Substitutions in a minibinder against ribosome-binding factor A

Ribosome-binding factor A, here from Pseudomonadota, is a bacterial protein that helps the small ribosomal subunit mature. The site considered here spans strands, loops and neighboring helices, and mixes exposed hydrophobic side chains with charged ones.

Target sequence: MAREFSRTSRIGEVMQRELAQLIQHDLADPRVSLVTVSHVDVTADLKYARIYVTRFNGFDSDAAADECLQGLQNAAGFLRRQLAKRVKLRVMPELQFRYDKSLEHGFYMDELISKANADQHKPDDENE

The binder has 71 residues and two helices, and starts as: QEEEDAGLSPEEKRQKRIEEYRIQVFAYEQVLEIGEKYIKKQDTPLARNMYRFNQRQLAKAQRQLAEARAQ

Predicted structure:
Amino acid sequence: MAREFSRTSRIGEVMQRELAQLIQHDLADPRVSLVTVSHVDVTADLKYARIYVTRFNGFDSDAAADECLQGLQNAAGFLRRQLAKRVKLRVMPELQFRYDKSLEHGFYMDELISKANADQHKPDDENE
Amino acid sequence: QEEEDAGLSPEEKRQKRIEEYRIQVFAYEQVLEIGEKYIKKQDTPLARNMYRFNQRQLAKAQRQLAEARAQ
């Protein structure tokens, strides 16, 4: 079908919206309290959904990011069951959580560039 | 440009960009909503900087979405 990619993308967009709400309102785990969904990739056979998550305040380390993913994985069964009530699919995909570092890297790069530009506005030092 | 979009017409490429910008707008809206709640409890310079950065990113994504729709 000429729109196969559009069909799985639509499912992913719906899952993004519903998972974002579930994570924020129906999970009490503090490890995921600052987390939302940046996007969802659903496999063509609908067996798996890769849920890319980001955190408002970023993560200080890979270990902190892994801790967040572990909290989400521990809740995966609950989230999948709640999603099945909200998204009408014959078979709900298995959820695979992944951290999306691109937004965090974007902030870091923006701060670095801003600091470099501020340093370039310093007056030249006439040392010779 | 990253996707290469092989085999898609110009209109299909435009619709794909619109979809991608909608996804980004929603994500940034969610991050800002979370940030507002976080800052109410813990008002730190880092949290304020992250919030302002995400405000700029949301505004950019919204403009890109509007431009893509107007084509």

All structures and effects described here come from computation, not from experiment. Each variant is built on and compared with the parent sequence, meaning the best design up to that point.

What Gly35→Tyr does to predicted binding is weaken it greatly. Binder Gly35, in the first helix, only grazes target Phe56, and with tyrosine the binder cannot be placed reliably. There is probably no room for a ring here.

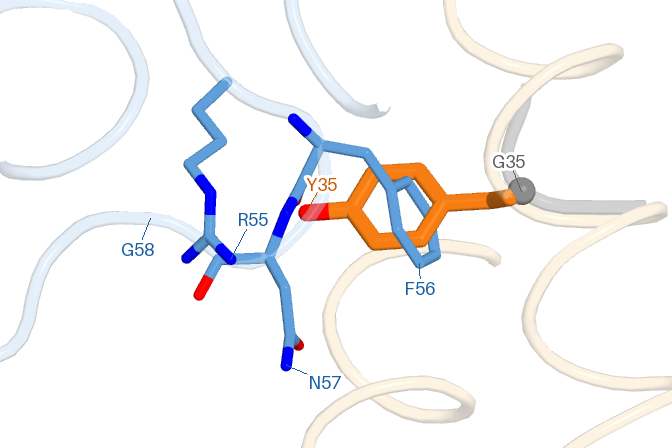
Gly35→Tyr laid onto the parent's pose, with the old residue gray, the new one orange and target Arg55, Phe56, Asn57 and Gly58 blue. Dashes in these pictures mark polar contacts in a single prediction; the text counts only contacts that most of the models share.

Gly35→Val/Ala47→Val is predicted to render the binder far less potent at binding the target. The two small residues, one on each helix, lie at the edge of target Phe56, and the variant has no dependable binding geometry. Branched side chains may crowd that ring, though neither substitution can be blamed alone.

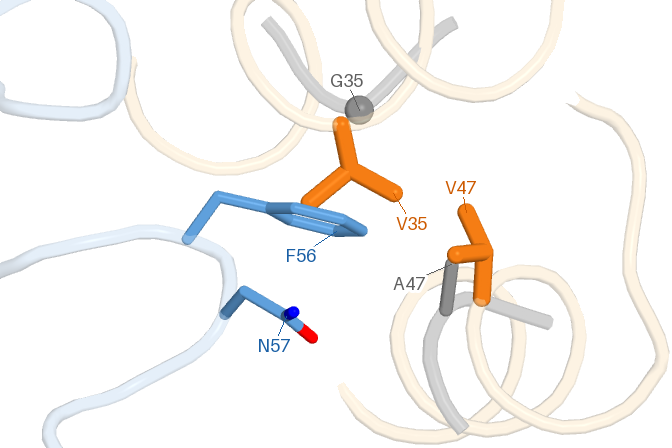
Gly35→Val/Ala47→Val laid onto the parent's pose, beside target Phe56 and Asn57.

Under Tyr28→Arg, the computed affinity moves upward. Both side chains rest against target Leu103 from the first helix, arginine presumably using its aliphatic stem. The contacts do not explain the gain. Arg28 is carried forward in the parent sequence.

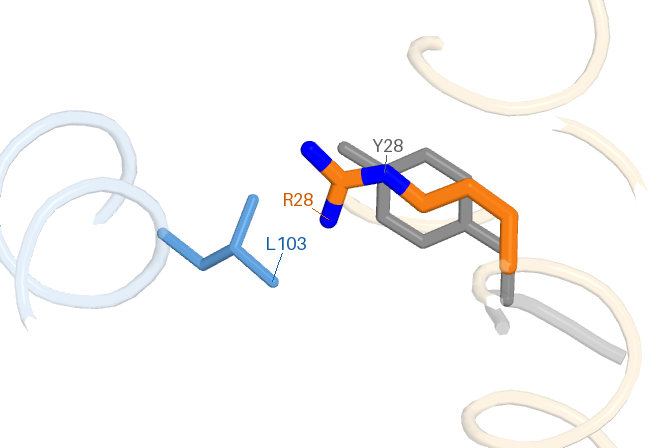
Tyr28→Arg beside target Leu103.

Tyr38→Leu sharply weakens modelled binding. The first-helix tyrosine lies against target Leu34, Phe56 and Asn57, whereas the leucine variant yields no trustworthy complex. Leucine is hydrophobic but probably too short to cover this patch.

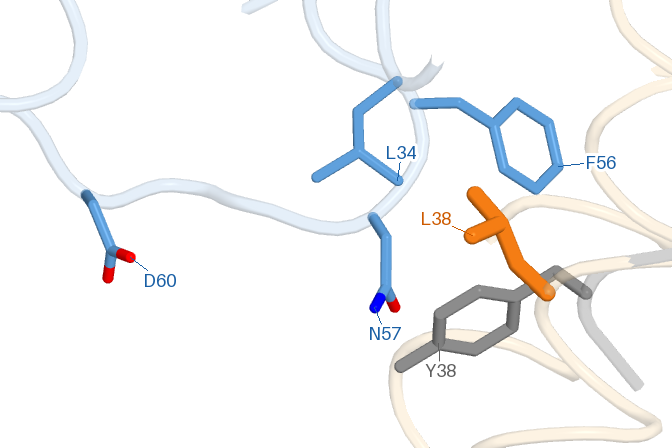
Tyr38→Leu with target Leu34, Phe56, Asn57 and Asp60.

Glu4→Asp is expected to leave the binder about as potent as the parent sequence. Glu4, in the binder's N-terminal loop, just brushes target Phe5, and the shorter aspartate makes no lasting contact. That touch seems to matter little, and the substitution is not kept.

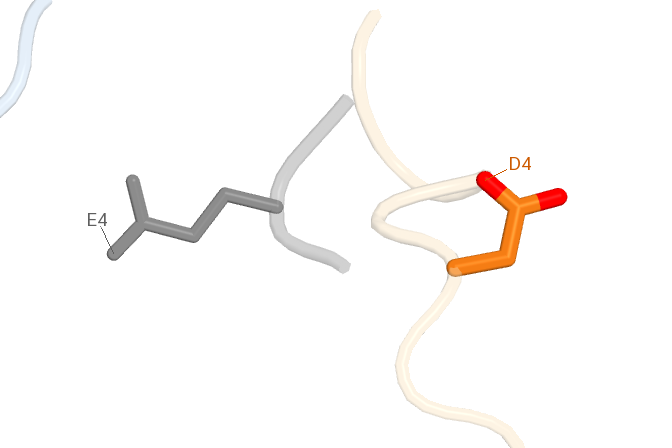
Glu4→Asp, with the parent laid onto the new pose and no target residue near enough to draw.

Under Glu12→Lys, the predicted affinity hardly moves. The first-helix glutamate touches target Ala2, while lysine finds no steady partner. Tolerance of a reversed charge suggests a peripheral position. Glu12 stays.

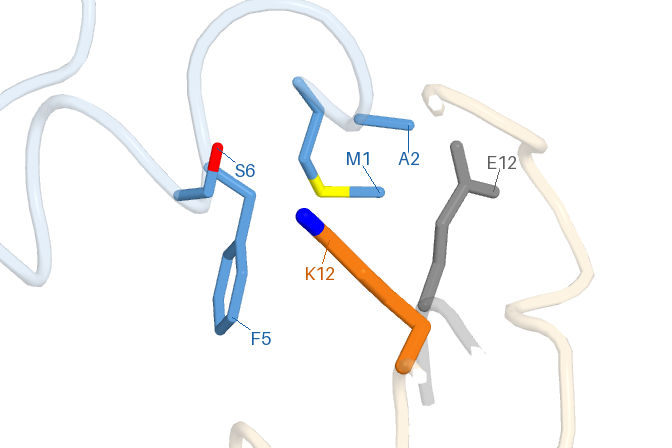
Glu12→Lys near target Met1, Ala2, Phe5 and Ser6.

What Ala27→Val does to computed binding is weaken it severely. Ala27 sits on the first helix directly against target Ser38, and with valine no reliable arrangement emerges. The helix likely approaches the strand too closely to admit two more methyl groups.

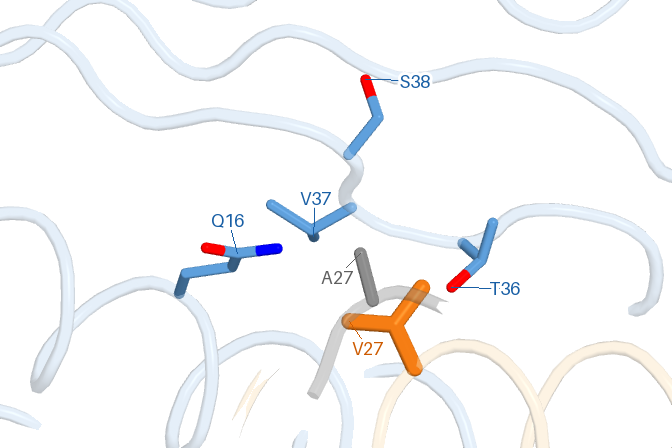
Ala27→Val with target Gln16, Thr36, Val37 and Ser38.

Gln30→Met is predicted to make the binder much less potent. Gln30, one turn further along, leans on target Thr36, and the methionine variant cannot be positioned with confidence. The side chains are similar in length, so the polar amide may be what suits this spot, although the parent shows no hydrogen bond from it to the target.

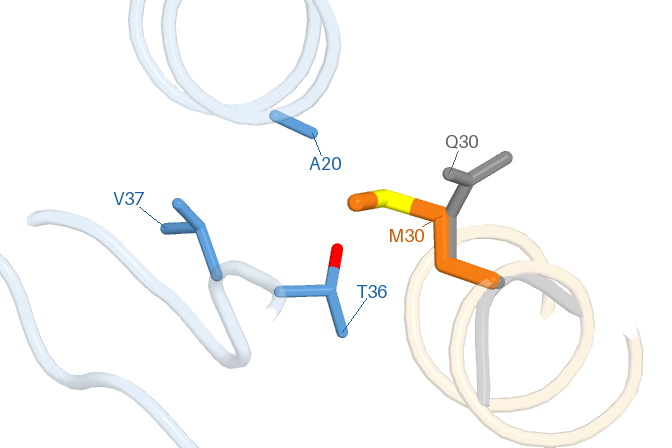
Gln30→Met laid onto the parent's pose, near target Ala20, Thr36 and Val37.

Under Phe26→Ile/Met50→Phe, the modelled affinity moves downward. On the first helix, Phe26 covers target Gln16, Arg17 and Ala20, and isoleucine trades Ala20 for Glu13. On the second, Phe50 keeps methionine's contacts with target Phe56 and Phe107 but exchanges Asn57 for Phe59 and Glu104.

Nearby, binder Ile23 loses target Glu13, binder Ala27 reaches target Leu103, and binder Gln30 meets target Ala20 and hydrogen bonds to the backbone of target Gln16. The added contacts may reflect a shifted fit, and the effects of the two substitutions cannot be separated.

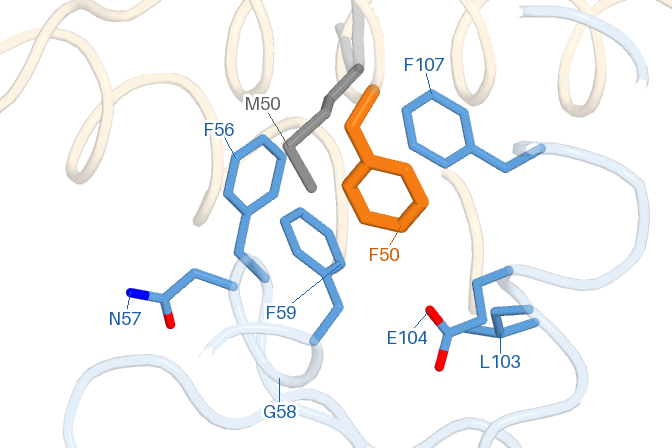
Met50→Phe among target residues including Phe56, Phe59, Glu104 and Phe107.

Asn49→Arg strengthens predicted binding. The second-helix asparagine touches target Phe107 and hydrogen bonds to target Glu111. Arginine lies along both and forms a salt bridge with Glu111, so its length and positive charge probably suit this pairing of a ring and an acid. Arg49 joins Arg28 in the parent sequence.

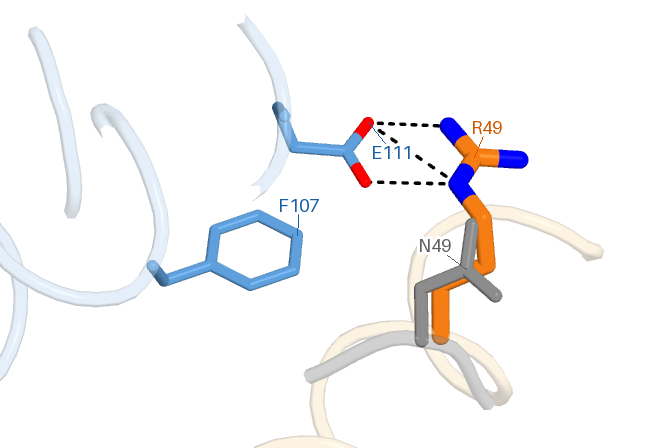
Asn49→Arg with target Phe107 and Glu111.

Gln1→His is expected to leave potency roughly unchanged. Neither residue, at the tip of the binder's loop, holds on to the target. A hydrogen bond from binder Glu19 to target Ser9 disappears at no evident cost. The substitution is not kept.

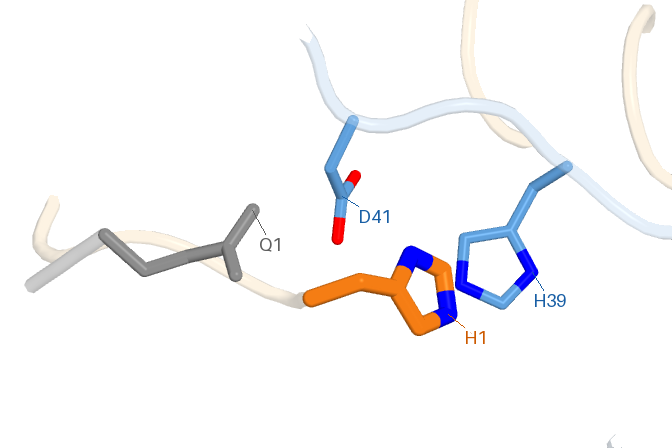
Gln1→His, with the parent laid onto the new pose, near target His39 and Asp41.

Under Ile34→Tyr, the computed affinity falls steeply. Binder Ile34, on the first helix, nestles among target Gln24, Leu34 and Thr36. Tyrosine swaps Thr36 for Val35, and binder Arg22 stops packing against target Glu13. The larger ring may nudge the helix out of place.

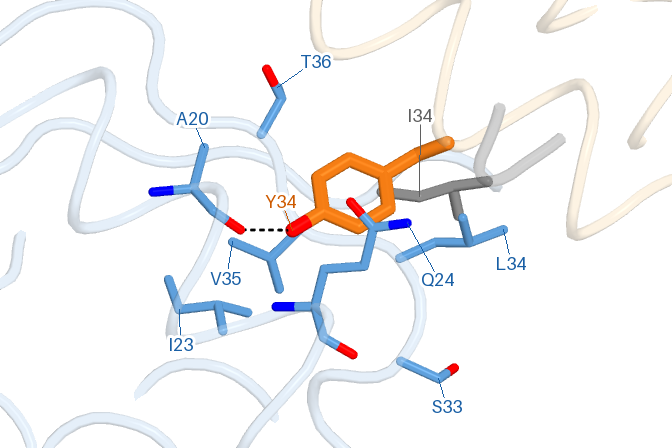
Binder Ile34→Tyr among target residues including Gln24, Leu34, Val35 and Thr36.

What Leu8→Val/Ile23→His does to modelled binding is weaken it greatly. In the binder's loop, valine gives up leucine's contact with target Phe5. On the first helix, histidine retains the backbone hydrogen bond to target Gln16 but settles against that residue in place of Glu13 and His39. Binder Arg22 also loses its packing with target Glu13. Either substitution could be responsible.

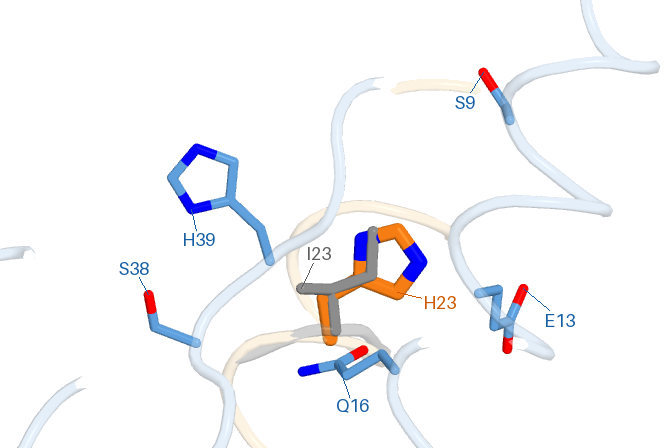
Ile23→His with target Ser9, Glu13, Gln16, Ser38 and His39.

Ile23→Leu is predicted to render the binder far less potent. Leucine still touches target Glu13 but loses His39 and the backbone hydrogen bond to Gln16. Binder Glu19 loses its hydrogen bond to target Ser9, and binder Arg22 and Ala27 no longer pack against target Glu13 and Ser38, respectively. As the two residues are isomers, the position of the branch appears to matter.

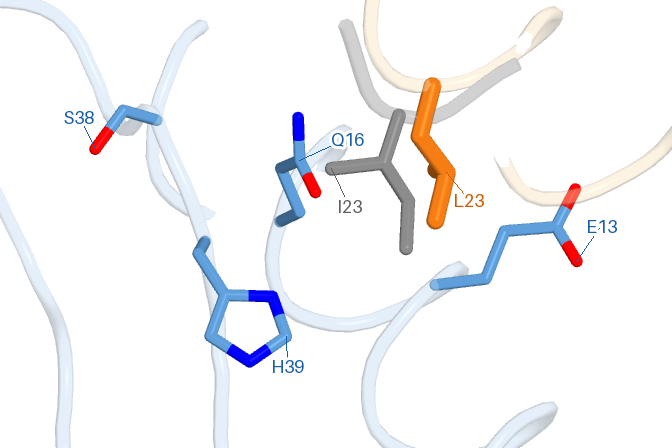
Ile23→Leu with target Glu13, Gln16, Ser38 and His39.

Under Arg22→Lys/Tyr38→Leu, the expected affinity moves downward. On the first helix, lysine preserves the salt bridge to target Glu13 but not arginine's packing against it. Leu38 reaches target Phe56 but misses Leu34 and Asn57, and the bond from binder Glu19 to target Ser9 is lost. Tyr38→Leu is the likelier cause, since it does badly alone in an earlier parent sequence.

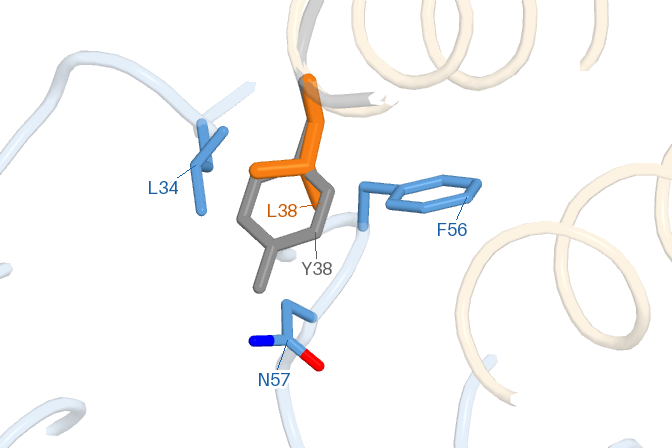
Tyr38→Leu with target Leu34, Phe56 and Asn57.

Glu12→Leu leaves predicted binding essentially as it is. In this parent, binder Glu12 only skims target Phe5, and leucine only skims target Ala2. A hydrophobic side chain apparently finds little to cover here, and Glu12 is retained.

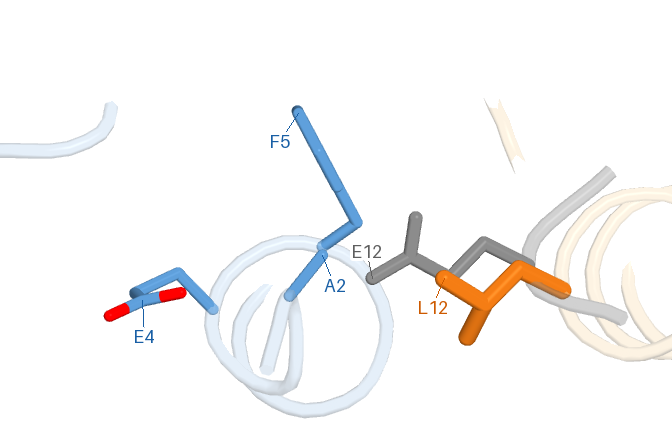
Glu12→Leu near target Ala2, Glu4 and Phe5.

Ile23→Val/Asn54→Glu is modelled as about equal in potency to the parent sequence. Valine keeps isoleucine's contacts with target Glu13 and His39 and the backbone hydrogen bond to Gln16. Unlike leucine and histidine, it shares isoleucine's branch at the beta carbon, which may preserve the fit. On the second helix, position 54 trades a faint touch on target Phe56 for one on Leu103. Neither substitution is carried forward.

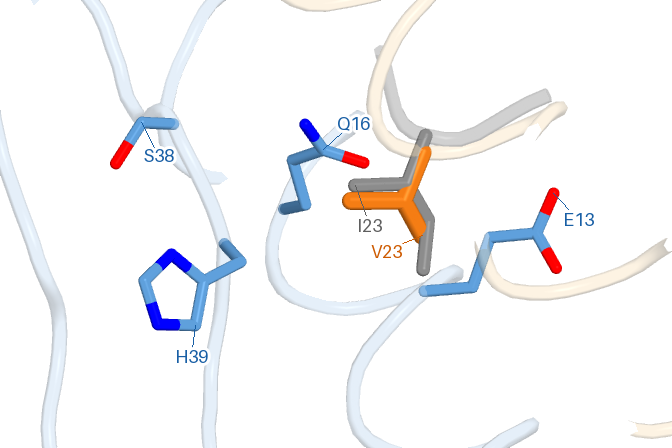
Ile23→Val with target Glu13, Gln16, Ser38 and His39.

Under Phe26→Met, the computed affinity drops. Methionine holds target Gln16 and Arg17 but lets go of Ala20, which binder Gln30 picks up. Binder Arg22 and Ile23 both lose their packing with target Glu13. A broad, rigid ring probably covers this helical surface better than an aliphatic chain.

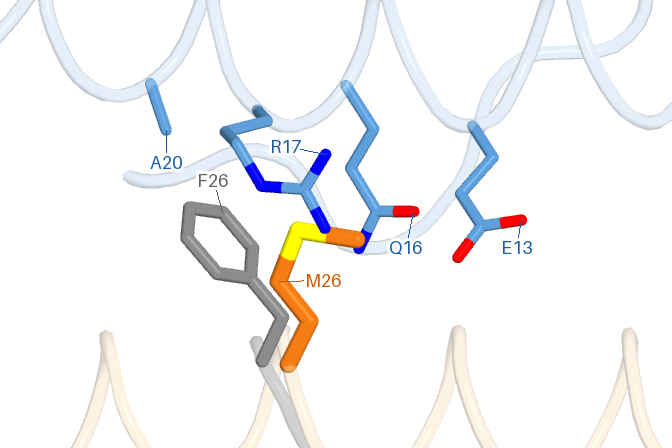
Phe26→Met with target Glu13, Gln16, Arg17 and Ala20.

What Glu19→Leu/Asn54→Thr does to predicted binding is strengthen it. On the first helix, leucine replaces a hydrogen bond to target Ser9 with packing against Ser9 and Glu13, and may relieve repulsion from the latter. Binder position 54 stays marginal, brushing target Leu103 instead of Phe56.

Elsewhere, binder Val31 and Met50 gain target Leu103, and binder Ala47 closes on target Phe56, while packing is lost between binder Arg22 and target Glu13 and between binder Tyr38 and target Asn57. Neither substitution is tested alone, so the gain belongs to the pair, and both are kept.

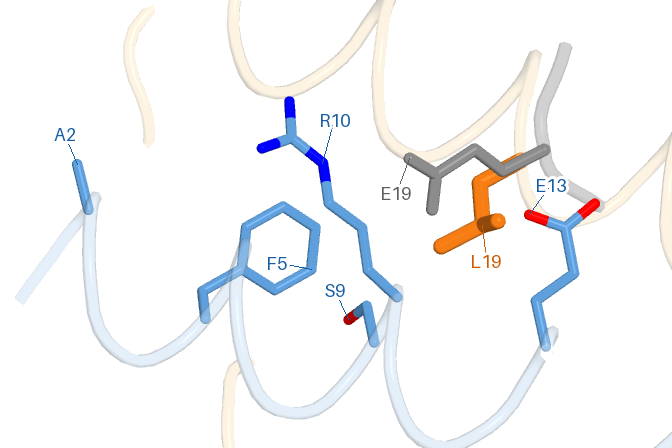
Glu19→Leu with target Ala2, Phe5, Ser9, Arg10 and Glu13.

The best design overall carries Glu19→Leu/Tyr28→Arg/Asn49→Arg/Asn54→Thr. Its interface is modelled with confidence, and it is predicted to bind far better than the starting design.

Final sequence: QEEEDAGLSPEEKRQKRILEYRIQVFAREQVLEIGEKYIKKQDTPLARRMYRFTQRQLAKAQRQLAEARAQ

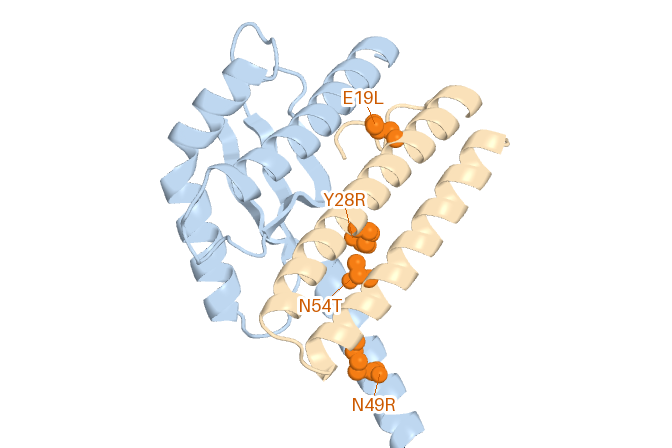
The whole final complex, with the target pale blue, the binder pale orange and the side chains that differ from the start as orange spheres.

The predictions favor a binder that surrounds target Phe56, Leu103 and Phe107 with hydrophobic side chains, here Val31 and Tyr38 on the first helix and Leu46, Ala47, Met50, Tyr51 and Phe53 on the second. Around this patch they favor positive charge facing acids: binder Arg22, Arg49 and Arg56 pair with target Glu13, Glu111 and Asp110, respectively. Several of these positions are never varied, so their roles rest on modelled contacts alone.

Along the binder's first helix, the favored residues are beta-branched at 23, aromatic at 26 and 38, arginine over tyrosine at 28, glutamine at 30 and isoleucine at 34. Leucine at 19 is favored in combination with threonine at 54 on the second helix. The predictions argue against added bulk at binder positions 27, 34 and 35, leucine at 23 or 38, and methionine at 26 or 30. The substitutions tried at binder positions 1, 4 and 12 make little difference to computed binding.